A phenylalanine on a β-strand offers a broad, oily surface at this site on a bacterial peptidase A2 domain-containing protein. Nearby lie another phenylalanine, a proline-rich loop and several charged residues.

The target sequence is: MSVVKKYNDTPTKFDPRAPVLEIFLSSPGVAASPPTPVEALIDSGADITVIPRKFVEQFQLKLVDQLPAVGYEGVQSEKLADVYSVKVFIRDVGDYIVRVISSNDDYALIGRDIINSWDLFLRGKTGIFEVS

The starting binder, a 66-residue helical miniprotein, is: MSDLVEIVIDFMEEQLEQNPDNPGEILEQFEEFLEEYGDYFTPEERPRFIEFFERMREEAERRERR

The predicted pose of the binder on its target:
């Protein structure tokens, strides 16, 4: 099944307009909270999926690894990023268990760890995208 | 493909089962969840939550009477 959506054009947040999906996050193990929705930007520049830090606490996600953070310069950061395992539900697309890092943003980034399982069509001229 | 309504309902049923003495608190948590996140669910999905909430409220009232 495929999903066709308009780019999100929320001023100040997704400007210029962007391919954004609603995803639901939960713990991969015993659930501490019900699956909780968040907006997620489709970001092929992200190696792995990134979630808002508040969900690490909300779902009591366990630290499973640490990775060197790589900046926009391509140089490894001096700091390590904590890695968590999380379950991602995307209506009409799929369910995923992925290893993620957290950020201070209020939206998630869907990285290549998930994107590589899709056929993704970005039709920027009309502002629609398709995931199958 | 997962049915998100059923996943949420299953979570809430488990919470009610694990907290038999305080069903009202669990239902209040569910109501708060729907108030905060209801816009993420479709108009078709929302009535399913309402139906579930009413059934569980009635069950909770029965338990509290005896």
């Amino acid at each position: 099944m495929s999903v066709v959506k308009k780019y999100n054009d929320t001023p100040t947040k997704f400007d210029p307009r962007a391919p954004v999906l609603e995803i639901f996050l939960s713990s991969p193990g015993v659930a501490a909270s019900p699956p909780t929705p968040v907006e997620a930007l489709i970001d092929s520049g992200a190696d792995i999926t990134v979630i808002p830090r508040k969900f690490v606490e909300q779902f009591q996600l366990k630290l499973v690894d640490q990775l060197p953070a790589v900046g926009y310069e391509g140089v490894q950061s001096e700091k390590l990023a904590d890695v968590y395992s999380v379950k991602v539900f995307i209506r009409d697309v799929g369910d995923y268990i992925v290893r993620v890092i957290s950020s201070n943003d209020d939206y998630a980034l869907i990285g290549r760890d998930i994107i590589n399982s899709w056929d993704l069509f970005l039709r920027g001229k009309t502002g629609i995208f398709e995931v199958s | 493909m997962s049915d998100l309504v059923e996943i949420v309902i299953d979570f809430m049923e488990e919470q009610l089962e694990q907290n038999p003495d305080n069903p009202g608190e669990i239902l209040e948590q569910f109501e708060e969840f729907l108030e905060e996140y209801g816009d993420y669910f479709t108009p078709e999905e929302r009535p399913r939550f309402i139906e579930f909430f009413e059934r569980m409220r009635e069950e909770a009232e029965r338990r509290e009477r005896r």

All structures and outcomes here are computed predictions, and real binding may differ. Each step makes substitutions in the working design, the best binder so far.

What happens with M1→H and L4→F? The modelled interface deteriorates, and no reliable pose emerges. The binder's M1 lay against target D92, while L4, in the first helix, touched the target phenylalanines F24 and F89. A rigid ring may fit there less well than leucine, though either substitution could be responsible.

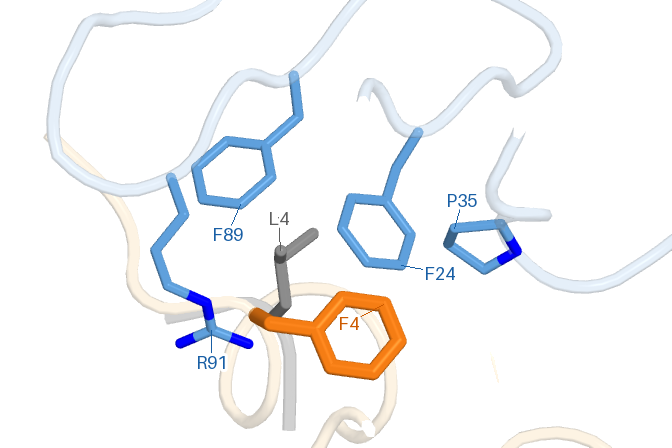
L4→F near target F24, P35, F89 and R91, with the old side chain gray, the new one orange and the target blue. Throughout, dashed lines are the polar contacts of just the one model drawn; some don't hold up in repeat predictions, and the text doesn't count them.

How do L4→M and E45→Q fare? The calculation disfavors them and cannot place the binder with confidence. Methionine stays hydrophobic but lacks leucine's branched shape, and neutral glutamine cannot keep the salt bridge from E45, in the third helix, to target R91.

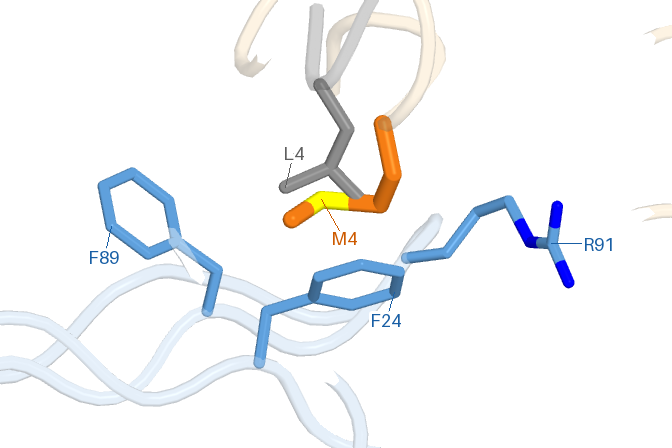
L4→M beside target F24, F89 and R91.

What about L4→N with F11→M? This pair underperforms in silico, with no dependable pose. Polar asparagine seems a poor partner for the target's phenylalanines, and methionine removes the first-helix ring that lay along target A31 to P34.

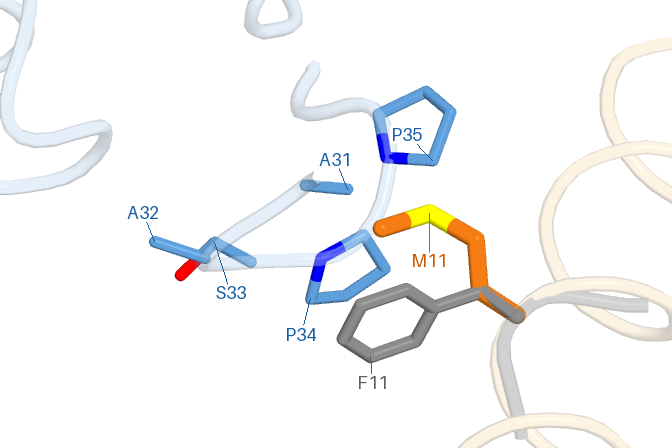
F11→M, laid onto the earlier design's pose, by target A31 to P35.

Do F11→K and E45→M help? By the model, the variant is less likely to bind, and its placement is uncertain. Lysine brings charge to a largely nonpolar loop, while methionine gives up the pairing with target R91.

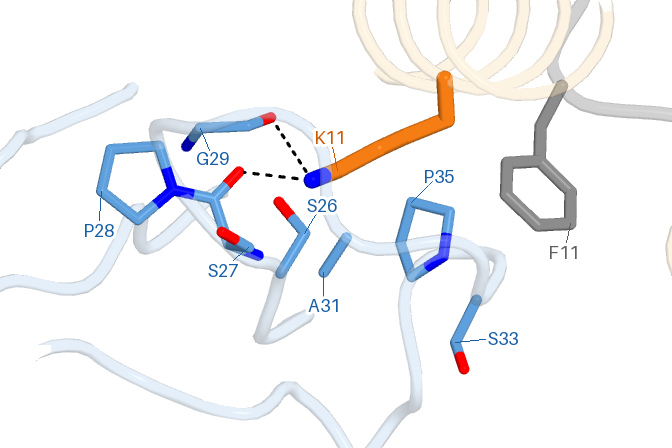
F11→K near target S26, A31, S33 and P35.

What if F11→M comes with Y40→F? The modelled interface deteriorates, leaving no trustworthy pose. The binder's loop residue Y40 touched target E22 and P37 and made a backbone hydrogen bond to R91. Phenylalanine drops only the hydroxyl, whose role cannot be separated here from the change at position 11.

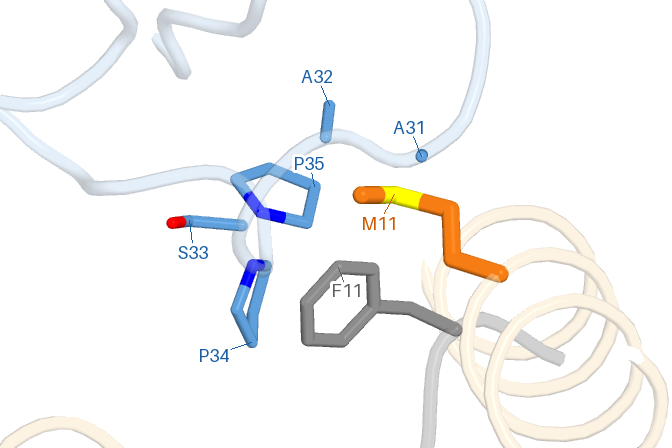
F11→M alongside target A31 to P35.

Where do F11→E and G24→F lead? The calculation rates them about level with the working design. E11 touches target P35 instead of A31 to P34, and binder position 24, in the second helix, makes no lasting contact either way. The binder's Q29 and F30 gain target P34 and F33 gains target F24, perhaps offsetting the contacts that S2 and F41 lose.

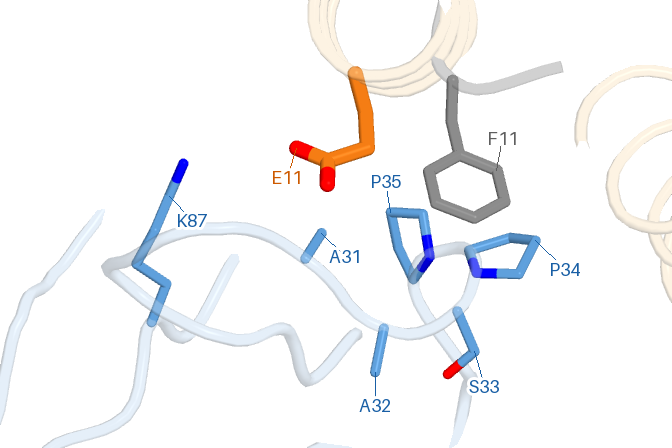
F11→E with target A31 to P35 and K87.

How does Y40→F do with E45→H? The pair is disfavored by the calculation, which finds no convincing pose. The hydroxyl goes, along with the negative charge facing target R91, and either loss could matter.

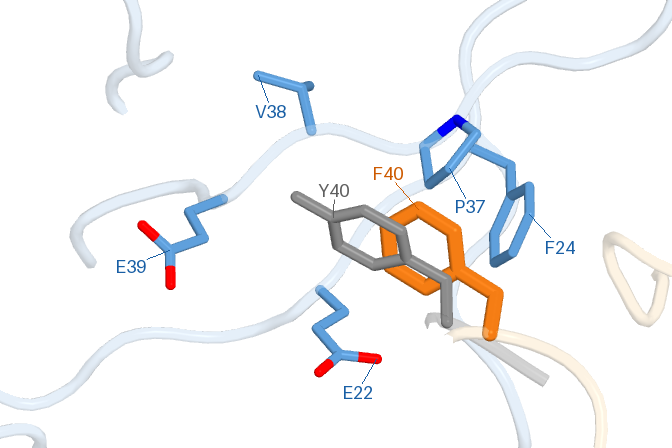
Y40→F, laid onto the earlier design's pose, near target E22, F24 and P37.

What comes of F33→T and Y37→N? The modelled interface improves greatly, and this becomes the working design. T33, in the second helix, still touches target P34, and N37, in the following loop, keeps P37 but leaves T36. The binder's F30 gains target P34, Q15 hydrogen-bonds to the backbone of target A31, and Y40 trades target E22 for F24, which F41 releases. Shedding two bulky rings may let the proline-rich loop settle better, though neither substitution is tested alone.

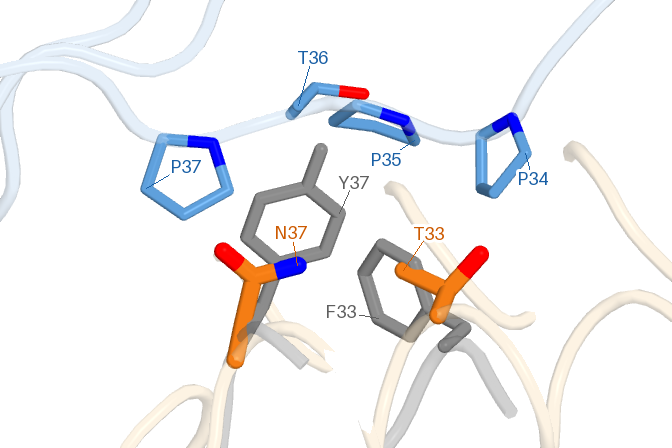
F33→T and Y37→N against target P34 to P37.

What do M1→F and Y40→F do on this new footing? They underperform in silico. Binder position 1 loses its contact with the target's own M1. F40 keeps target F24, P37 and the backbone bond to R91, but loses the packing and hydrogen bond that Y40 now makes with P35, and the binder's N37 slips off P37. Every variant with Y40→F has fared worse, suggesting a useful hydroxyl, although another substitution always came with it.

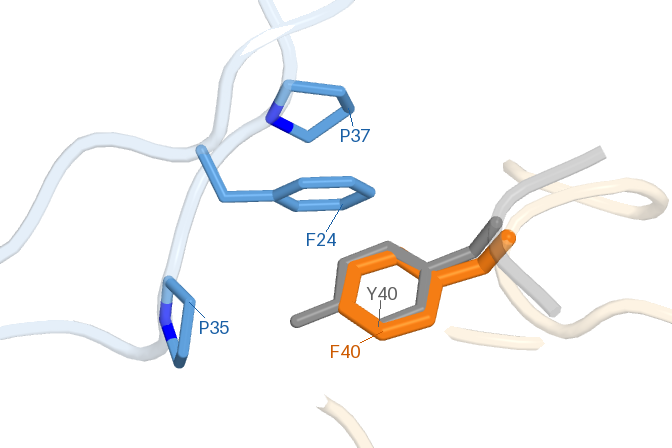
Y40→F beside target F24, P35 and P37.

Is anything gained by S2→N and D3→I? No, the model makes this variant less likely to bind. Both N-terminal residues only grazed target F89; I3 still does, and N2 gains a hydrogen bond to target D95. These contacts do not explain the decline.

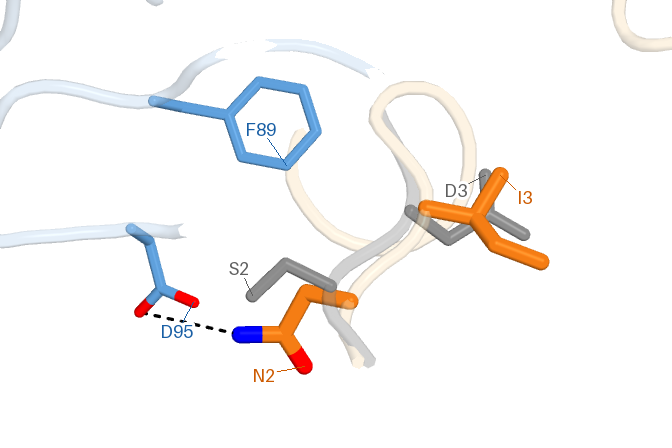
S2→N and D3→I near target F89 and D95.

And M1→S with E6→G? The calculation favors them, and both join the working design. S1 just brushes target D95 where methionine lay against target M1, and position 6, in the first helix, has no persistent contact before or after. The contacts leave the gain unexplained.

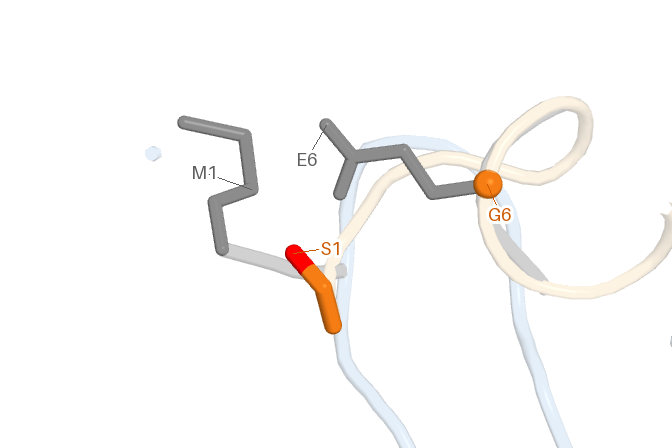
M1→S and E6→G, with the old binder laid onto the new pose and no target residue close enough to draw.

What follows from F11→E and Q15→A? The modelled interface deteriorates. E11 exchanges target A31, S33 and P34 for P35, and A15 cannot hydrogen-bond to the backbone of target A31. The binder's V8 shifts from target P35 to P34, while E14 and F30 gain target V30 and A32. Since F11→E was tolerated earlier, the lost bond is a plausible cause, though the surrounding design has also changed.

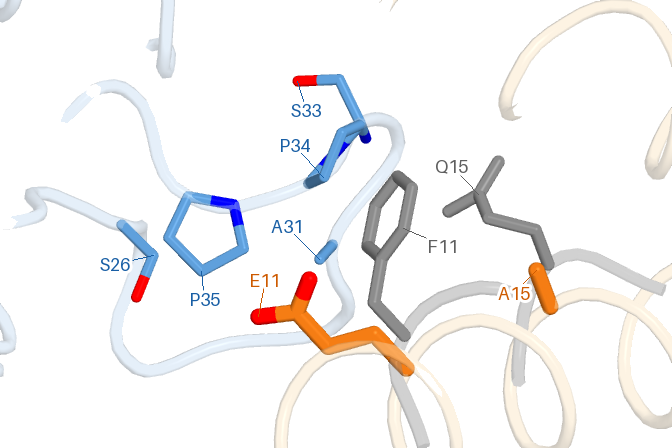
F11→E and Q15→A near target S26, A31, S33, P34 and P35.

How are I7→T and N37→Q received? They underperform badly in silico. I7, in the first helix, rested on target F89, whereas the smaller, more polar T7 touches P35 instead. Q37 keeps target P37, so lost hydrophobic cover on F89 seems the likelier explanation.

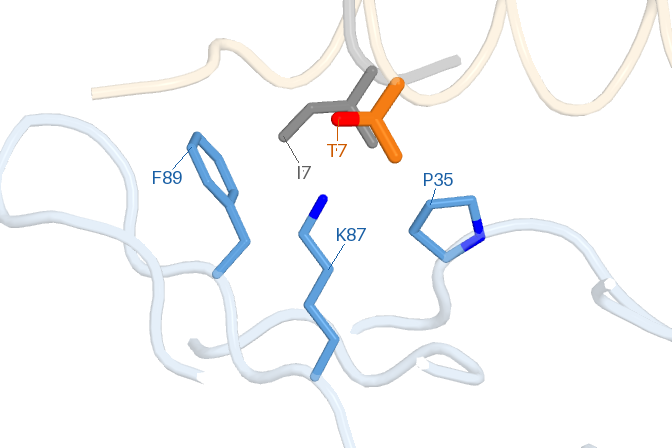
I7→T with target P35, K87 and F89.

What is the effect of F11→L and Q18→M? The calculation disfavors them. L11 keeps target A31 and S33 but misses P34, and the binder's V8 loses target P35. M18 sits more fully on target V30, and Q15 and F30 add loop contacts, but these apparently do not make up for the losses at the prolines.

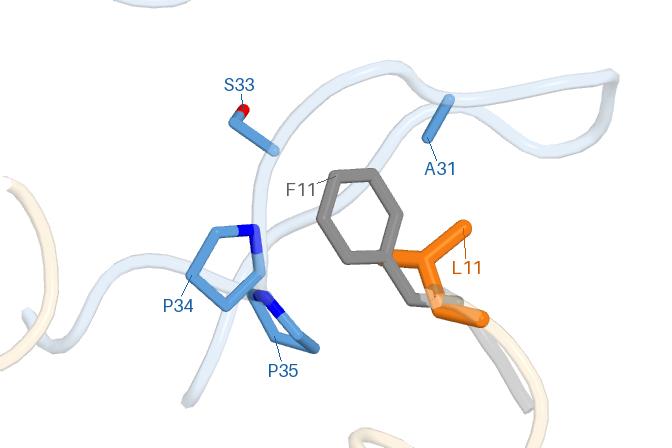
F11→L along target A31, S33, P34 and P35.

How about Q29→A with F30→Y? By the model, binding becomes far less likely. Both second-helix residues lay against target P34; Y30 still does, but the short A29 no longer holds a contact. That points tentatively to the loss of glutamine's reach.

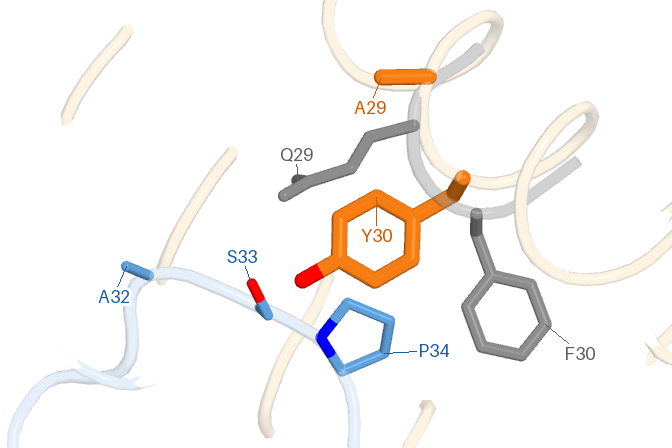
Q29→A and F30→Y by target A32, S33 and P34.

What happens when F30→Y is paired with I7→F? The variant outperforms the working design in silico and replaces it. F7 keeps target F89 and adds P35 and K87, while Y30 spans target P34 and P35; aromatic faces generally suit proline rings. The binder's S2 gains hydrogen bonds to the backbone of target D92 and G94, although V8 leaves target P35 and F11 leaves A31 and S33. Tyrosine is evidently acceptable at position 30, which casts more suspicion on Q29→A, but the credit here cannot be divided.

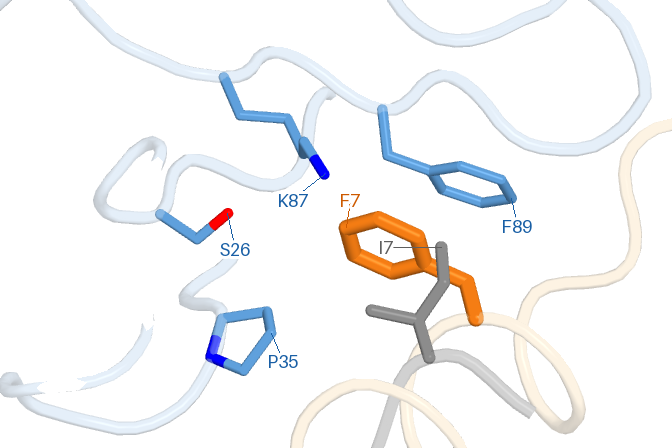
I7→F among target S26, P35, K87 and F89.

This is the best design overall, carrying M1→S, E6→G, I7→F, F30→Y, F33→T and Y37→N. Its interface is confidently predicted, and the calculation favors it strongly over the start.

Its sequence is: SSDLVGFVIDFMEEQLEQNPDNPGEILEQYEETLEENGDYFTPEERPRFIEFFERMREEAERRERR

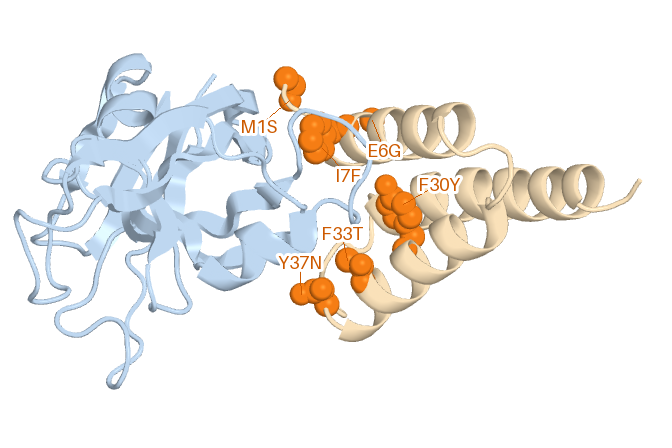
The whole final complex, with the target pale blue, the binder pale orange and side chains that differ from the start as orange spheres.

So what does this target want from a binder? The predictions favor hydrophobic cover for its F24 and F89, from leucine at binder position 4 and a large nonpolar residue, here phenylalanine, at 7. Against the target's P34, P35 and P37, they favor glutamine at 29, an aromatic at 30, and compact threonine and asparagine at 33 and 37. Binder F11 ends up against target S26, V30 and P35, and no variant replacing it came out ahead.

The favored polar anchors are binder S2 and Q15, bonding to the target's backbone, Y40, bonding to target P35 and R91, and E45, pairing with target R91. Binder D39 remains close to the like-charged target E22, an untested possible weakness. The calculations argue against shrinking positions 7, 15 or 29, replacing L4, removing the Y40 hydroxyl, neutralizing E45, or keeping bulky rings at both 33 and 37. Because the substitutions came in pairs, each of these preferences is an inference.